# Substitutions in a minibinder against HcnC

The target was hydrogen cyanide synthase subunit HcnC, from Pseudomonadota.

Target sequence: MKADVLVIGGGIQGCATAYHLARQGVSVIVVEKDYAGRHASGVNAGGVRLLGRDMAEVPLSKTSMEMWQTLDDDLGYDTGFRRHSLINIAVDDADLGALRVREDKMRAAGYTHERIIDRSELMDRLPHVNPDCVGGVISDLDGYAIPYKATAAFRRAAEALGAQVIEGEEALGLRRIGNAWLVQGRQHRYEAETVVNCAGAWADRIALLIGDNVPLSHAAPMLMITARMPHFAKPVVGAVSRQLSFKQFENGTVLIGGGAKGFADRDNNHTRLDYSKLAAACRTTAEFFPIMRKASINRMWAGLEAYMPDNLPVIGPAVNAASAFHAFGFSAHGFQMAPVVGQVMADLVTGGQSRFNLSRFRIDRFDRKVL

Starting binder, 76 residues: MLTKEELIKLLEELEVIANEVASEELIQAYFEDDEEDEDEYEDDEEFIENLEKLNKIDKIMFFLLKALMEAEEEEE

Predicted complex (target, then binder):
């Protein structure tokens, strides 16, 4: 099978890349070893978060947040995006002090999207929060989306523009021959001028086949979802200094995250839960929102996630091969960035450059020669 | 009463059983209205049977998780 670009990985990054390439008239095939949205992109926490980003990510994340505001209309499909804001709760004066330090850094960089809120505003926005909490920080443009809907929306929009998504198709071999990449899949052989590595938790294997070595690690951040509850929290909720993350969907269910990790087994595509950590997450959630003591947990799971040593993704060209690009290693916070990353990848493929400074996201930033 | 270790072991055993019947489609159902799920899968007898089995397993797992939370609170 032939295309201008072969995208390896059918998660949200791969589908967003395919969408933006197809919009530019580029012929695109996406290969996915299981099915689109199978892995972290389909079962993550669904946070659409600009709040609290590493300063290196803020330029990309701000643009991505602007794209999220119109994404359903742009794609023609429902992503489940709800702009309900996100609040990180401060529990004491130490937390407020940390927020003021960050506010100074953000202001010095010209950013105003993070706003410190006092206790009165916290209580107005989260009336069921533990009354001992002292304030927080809000991003009004933030919210959540439904991970499998968002991935499907990008896929469907890309397919409507002529992209092909091939499921059950593991990329087993990559070779550059002349001006083309030859890619051996499980079902077919592919020929493309350009390859894009969006392989998620398996992206280091694809990177190695391209010729790039990267210190990618794996983890299994855990999630729990409740039975339906009365609506008590419109904003997505986190904390300044505690492992707290949850959101209440429109159907009344609460999805609880917070970064607690189970046990990853990438080789068998398997995860196991750490029940002591899940119990601790439940206690923390109930501490901040006593109403959660009445919640019933319906399901618990973990997704395989790729982590980089500095928690910044790899975004950019391959170093050791021509006409190859990477977008992976989002360290469990890549969902919100997918719209802008898809555009960045398409711009790199078609025009050789991006309007964003990608130096902090280079695949070779961990080379011992640079240390 | 079960010890912390016995509770974790039971949860781990039930996790294996739950994973044999679970799918991403079942996880997706928790984000949607029950009526939407029913319409989308009403002709899939295996899906409906697996959903019913998973619901029973999940209720038991939640009871065990609550017991574990109480046991860990008493230790702290």
């Amino acid at each position: 099978m032939k295309a201008d670009v072969l995208v390896i990985g059918g998660g949200i990054q791969g589908c967003a890349t395919a969408y933006h390439l197809a919009r530019q008239g580029v012929s695109v095939i996406v290969v996915e070893k299981d099915y689109a949205g199978r892995h972290a992109s389909g079962v993550n926490a669904g946070g659409v978060r600009l709040l609290g980003r590493d300063m290196a990510e803020v330029p990309l994340s701000k643009t991505s947040m602007e794209m999220w505001q119109t994404l359903d209309d742009d794609l023609g499909y429902d992503t489940g995006f709800r702009r309900h804001s996100l609040i990180n709760i401060a529990v004491d004066d130490a937390d407020l002090g940390a927020l003021r330090v960050r506010e100074d850094k953000m202001r010095a960089a010209g950013y105003t999207h993070e706003r410190i809120i006092d206790r009165s505003e916290l209580m107005d926005r989260l009336p069921h929060v533990n009354p001992d909490c002292v304030g927080g920080v809000i991003s009004d443009l933030d919210g959540y989306a439904i991970p499998y809907k968002a991935t499907a929306a990008f896929r469907r929009a890309a397919e409507a523009l002529g992209a092909q998504v091939i499921e059950g198709e593991e990329a087993l071999g990559l070779r550059r021959i002349g001006n083309a990449w030859l890619v051996q899949g499980r079902q077919h052989r592919y020929e493309a001028e350009t390859v894009v590595n969006c392989a998620g938790a398996w992206a280091d294997r694809i990177a190695l086949l391209i010729g790039d070595n990267v210190p990618l690690s794996h983890a299994a951040p855990m999630l729990m979802i409740t039975a339906r509850m009365p609506h008590f929290a419109k904003p997505v909720v986190g904390a300044v200094s505690r492992q707290l993350s949850f959101k209440q969907f429109e159907n009344g269910t609460v999805l609880i995250g917070g970064g607690a990790k189970g046990f990853a087994d990438r080789d068998n595509n398997h995860t196991r839960l750490d029940y002591s950590k899940l119990a601790a997450a439940c206690r923390t959630t109930a501490e901040f929102f006593p109403i959660m003591r009445k919640a019933s947990i319906n399901r618990m799971w973990a997704g395989l996630e790729a982590y980089m040593p500095d928690n910044l993704p790899v975004i950019g060209p391959a170093v050791n091969a021509a006409s190859a690009f990477h977008a992976f290693g989002f360290s469990a916070h890549g969902f919100q960035m997918a719209p802008v990353v898809g555009q960045v990848m398409a711009d790199l493929v078609t025009g050789g450059q991006s309007r964003f400074n990608l130096s902090r996201f280079r695949i070779d930033r961990f080379d011992r020669k640079v240390l | 009463m079960l010890t912390k270790e016995e509770l974790i072991k039971l949860l781990e055993e039930l996790e294996v059983i739950a994973n044999e019947v679970a799918s991403e489609e079942l996880i997706q159902a928790y984000f949607e209205d029950d009526e939407e799920d029913e319409d989308e899968y009403e002709d899939d007898e295996e899906f409906i049977e697996n959903l019913e089995k998973l619901n029973k397993i999940d209720k038991i797992m939640f009871f065990l998780l609550k017991a574990l939370m109480e046991a860990e609170e008493e230790e702290e």

All structures and binding outcomes here were computed predictions, not laboratory measurements.

## 1. p.Ser23Asp

Against the target, p.Ser23Asp made for an essentially unchanged binder in the prediction. Neither serine nor aspartate at this binder loop position made steady contact with the target. Binder Asn19 gained a hydrogen bond to target Arg299, but the starting design remained the current lead.

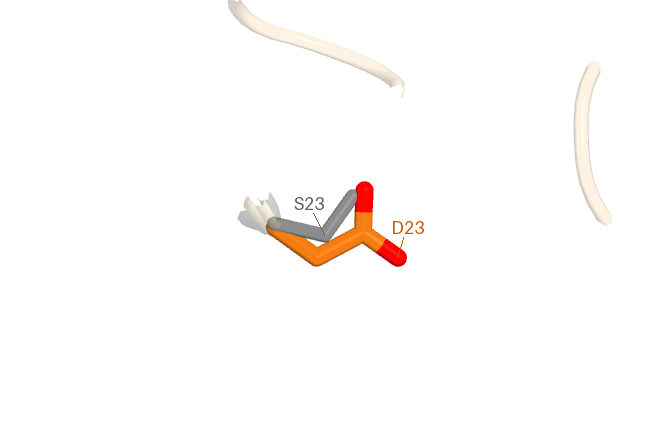
p.Ser23Asp, with the old side chain gray and the new one orange; target residues, blue in other close-ups, are too distant to appear. These views use one predicted model apiece and draw its polar contacts as dashes; the description keeps to bonds found in a majority of the models.

## 2. p.Met61Leu

The p.Met61Leu variant was expected to bind more weakly than the current lead. Methionine, in the binder's fourth helix, lay against target Tyr275 and Met300, whereas leucine kept only Met300. The shorter, branched side chain probably could not reach the tyrosine, and methionine stayed.

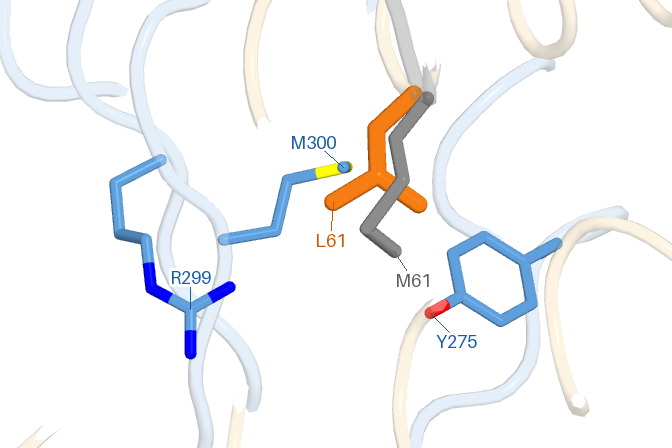
p.Met61Leu beside target Tyr275, Arg299 and Met300.

## 3. p.Glu76Gln

The p.Glu76Gln variant was predicted to keep the current lead's affinity. The binder's last residue had no stable target contact in either form, which may explain why removing its side-chain charge mattered little. Glutamate was retained.

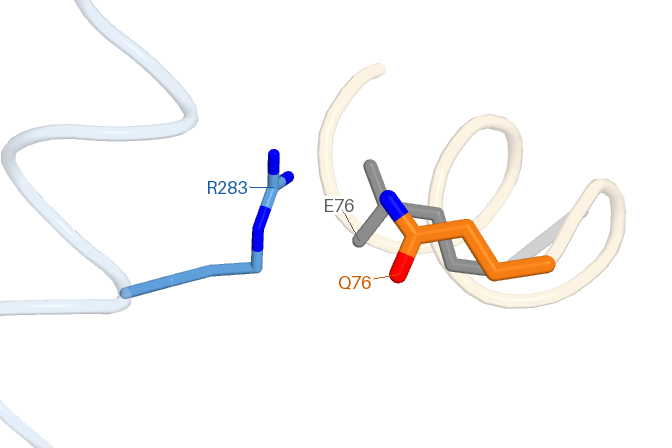
p.Glu76Gln near target Arg283.

## 4. p.Glu72Met

Compared with the current lead, p.Glu72Met was predicted to enhance affinity. Glutamate, in the binder's fourth helix, had formed a hydrogen bond with target Ser276 and a salt bridge with target Arg283. Methionine gave up both, but rested against Ser276 and reached target Ala279. Covering this patch of helix was apparently worth more than the polar bonds, which compete with water. The variant became the current lead.

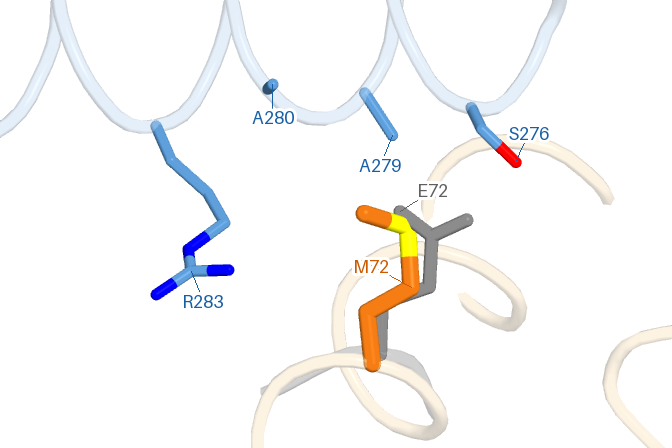
p.Glu72Met with target Ser276, Ala279, Ala280 and Arg283.

## 5. p.Ile27Gly

In the model, p.Ile27Gly made for a worse binder. Isoleucine in the binder's second helix had leaned on target Trp301, and glycine left no lasting contact. Losing that hydrophobic cover was the likely cost, although glycine also tends to destabilize helices. Isoleucine stayed.

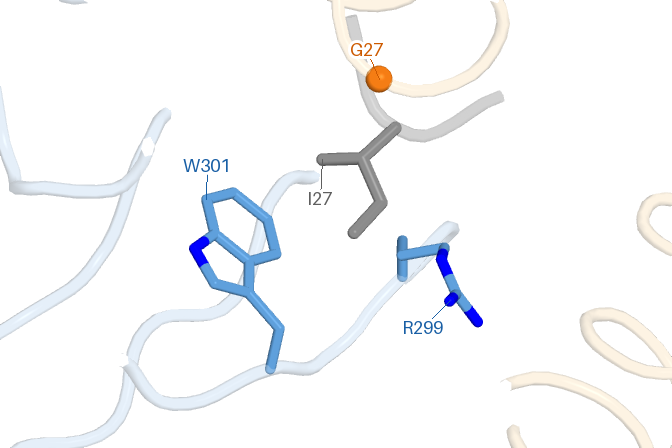
p.Ile27Gly facing target Arg299 and Trp301.

## 6. p.Asp58Ser

Predicted binding of the p.Asp58Ser variant was on par with the current lead. Aspartate, in the binder's fourth helix, had touched target Asn298 and formed a salt bridge with target Arg299. Serine lost the bridge but hydrogen-bonded to the Asn298 backbone, perhaps compensating. The substitution was not carried forward.

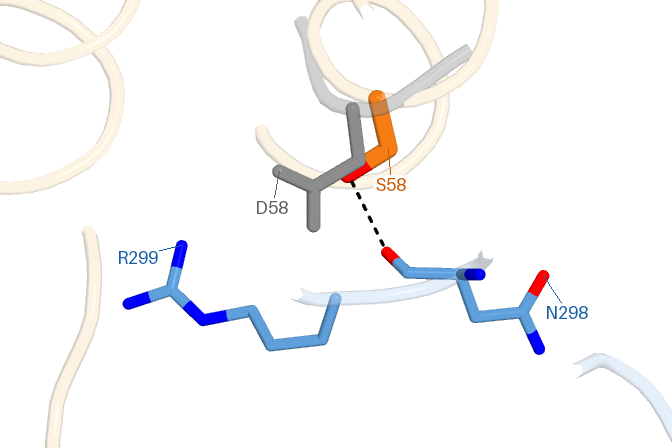
p.Asp58Ser beside target Asn298 and Arg299.

## 7. p.Glu15Tyr

The p.Glu15Tyr variant was predicted to lose affinity. From the binder's first helix, glutamate had hydrogen-bonded to target Tyr275 and the backbone of target Leu273, while also lying against target Arg272. Tyrosine still touched Leu273 and found a hydrogen bond to target Thr271, but lost the original bonds. The site seemed to suit a slender carboxylate better than a ring, and glutamate stayed.

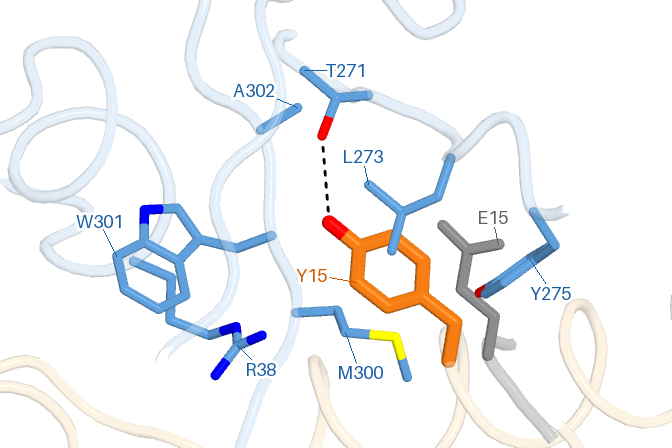
p.Glu15Tyr among target residues including Thr271, Leu273 and Tyr275.

## 8. p.Phe31His

Relative to the current lead, p.Phe31His was predicted to reduce affinity. Phenylalanine, in the binder's second helix, had nestled among target Ile225, Phe249, Leu255 and Trp301, with a backbone hydrogen bond to target Asn251. Histidine kept only Trp301, and neighboring binder residues lost contacts too. Its polar ring was probably a poor match for this hydrophobic pocket, and it was not adopted.

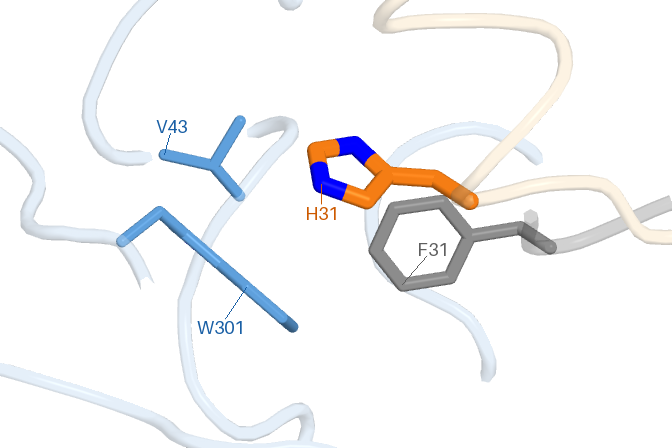
p.Phe31His with target Val43 and Trp301, the old binder laid onto the new pose.

## 9. p.Phe31Met

Against the target, p.Phe31Met made for a binder of about the same predicted strength. Methionine kept target Phe249 and Trp301 and added Ile146, while losing Ile225, Leu255 and the Asn251 bond. Taken with histidine, this suggested that hydrophobic character mattered more than aromaticity, though new polar contacts elsewhere may have helped. Phenylalanine remained.

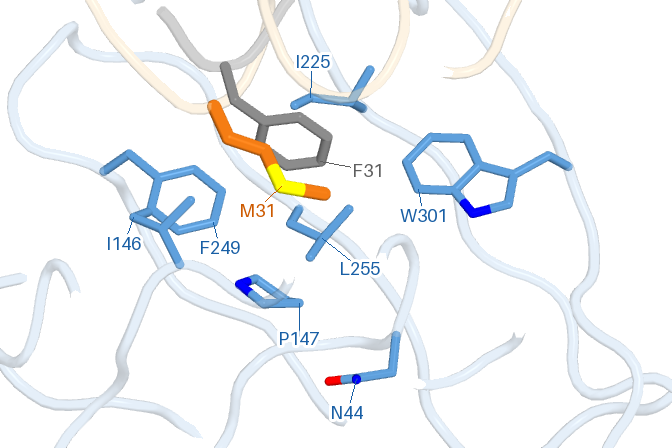
p.Phe31Met in the pocket that includes target Ile146, Phe249 and Trp301.

## 10. p.Met61Ile

The p.Met61Ile variant was expected to show weaker binding than the current lead. Like leucine, isoleucine held on to target Met300 but lost target Tyr275. Both results pointed to a need for methionine's long, flexible chain rather than hydrophobicity alone, and methionine was kept.

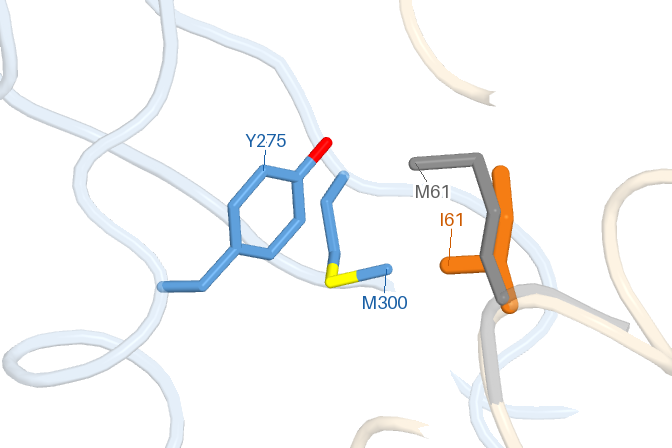
p.Met61Ile with target Tyr275 and Met300.

## 11. p.Glu32Gln

The p.Glu32Gln variant was computed to retain the current lead's affinity. Glutamate, in the loop after the binder's second helix, had hydrogen-bonded to target Tyr148 and, through backbone bonds, to target Arg228 and Asn251. Glutamine preserved only the Asn251 bond, so the others appeared dispensable. The lead did not change.

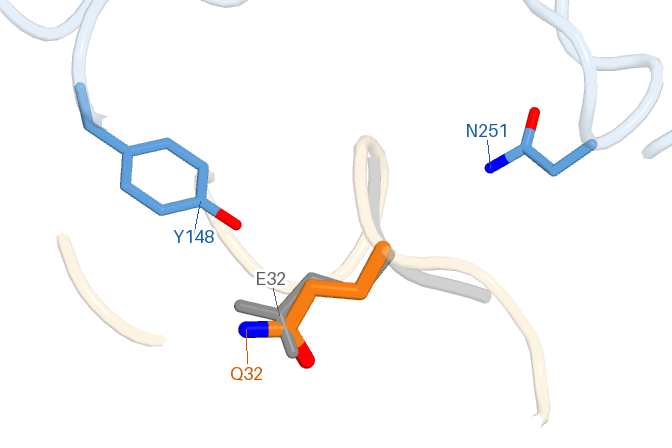
p.Glu32Gln near target Tyr148 and Asn251.

## 12. p.Tyr30Val

Compared with the current lead, p.Tyr30Val was predicted to raise affinity. Tyrosine, in the binder's second helix, had contacted target Ile225, Asn298 and Arg299. Valine traded Asn298 for target Trp301, while binder Phe31 left target Ile225 and gained Ile146 and Pro147. The compact side chain may have let the helix settle more snugly. This variant, which also carried Met72, became the current lead.

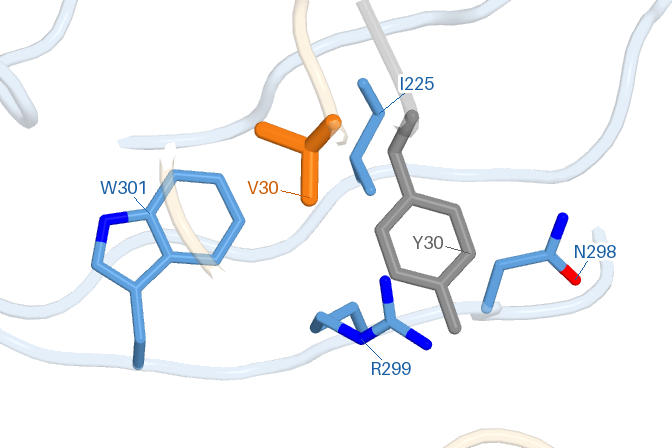
p.Tyr30Val with target Ile225, Asn298, Arg299 and Trp301.

## 13. p.Glu15Trp

In the prediction, p.Glu15Trp made for a far worse binder. The complex could not be modelled reliably, so tryptophan's contacts were unknown. As with tyrosine, a bulky ring plausibly could not replace glutamate's hydrogen bonds to target Leu273 and Tyr275. Glutamate stayed.

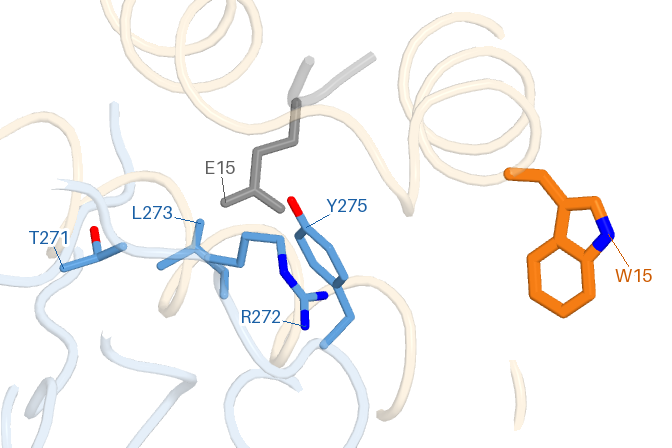
p.Glu15Trp laid onto the earlier design's pose, with target Thr271, Arg272, Leu273 and Tyr275.

## 14. p.Asp58Lys

The p.Asp58Lys variant was expected to bind far more weakly than the current lead. Lysine hydrogen-bonded to target Asn298 but lost target Arg299, and binder Ile27 came away from target Trp301. Since serine had been tolerated, the missing salt bridge seemed an insufficient explanation. A long, positive side chain beside the arginine was the likelier problem, and aspartate remained.

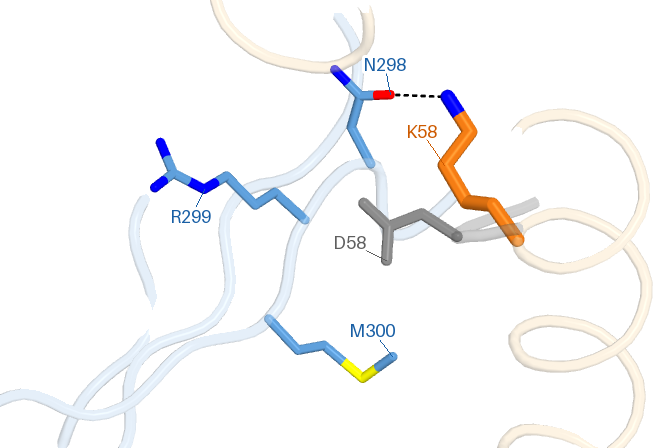
p.Asp58Lys beside target Asn298, Arg299 and Met300.

## 15. p.Glu76Asp

The p.Glu76Asp variant was predicted to hold the current lead's affinity. In this lead, the binder's terminal glutamate formed a salt bridge with target Arg283, and the shorter aspartate did the same. As in the glutamine trial, the chain end seemed permissive. Glutamate was kept.

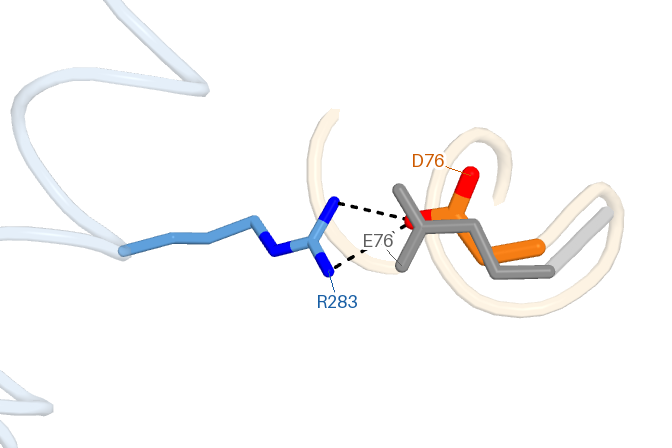
p.Glu76Asp with target Arg283.

## 16. p.Phe62Trp

Relative to the current lead, p.Phe62Trp was predicted to enhance affinity. Phenylalanine, in the binder's fourth helix, had lain against target Ser296 and Ile297. Tryptophan kept both and extended to target Cys282, while binder Leu65 gained target Tyr275. The larger ring probably filled spare room between the target's loop and helix, and the substitution was adopted.

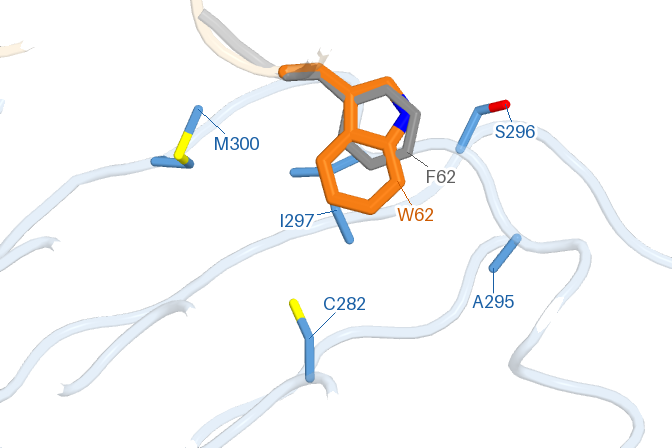
p.Phe62Trp among target Cys282, Ala295, Ser296, Ile297 and Met300.

## What the predictions favored

The best design was p.Tyr30Val+p.Phe62Trp+p.Glu72Met, predicted to bind far better than the starting design, with a confidently modelled interface.

Final sequence: MLTKEELIKLLEELEVIANEVASEELIQAVFEDDEEDEDEYEDDEEFIENLEKLNKIDKIMWFLLKALMEAMEEEE

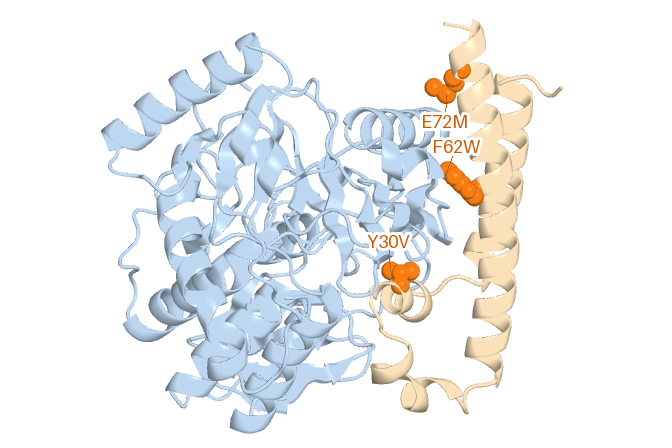
The final complex, with the target pale blue, the binder pale orange and the substituted side chains as orange spheres.

The predictions favored hydrophobic cover of two target regions. Around target Ile225, Phe249 and Trp301, the binder's second helix did best with isoleucine at 27, compact valine at 30, and phenylalanine or methionine at 31. Along target Tyr275 to Cys282 and the nearby Ile297, its fourth helix did best with unbranched methionine at 61, large tryptophan at 62, and methionine at 72. Binder Leu11, Leu65, Leu68 and Met69 also lined this region but were never varied.

Among polar binder positions, the models favored glutamate at 15, bonded to target Leu273 and Tyr275, and aspartate or serine at 58, near target Asn298 and Arg299. Positions 23, 32 and 76 tolerated the changes tried. The choices to avoid, by these predictions, were bulky aromatics at 15, glycine at 27, histidine at 31, lysine at 58, and branched side chains at 61.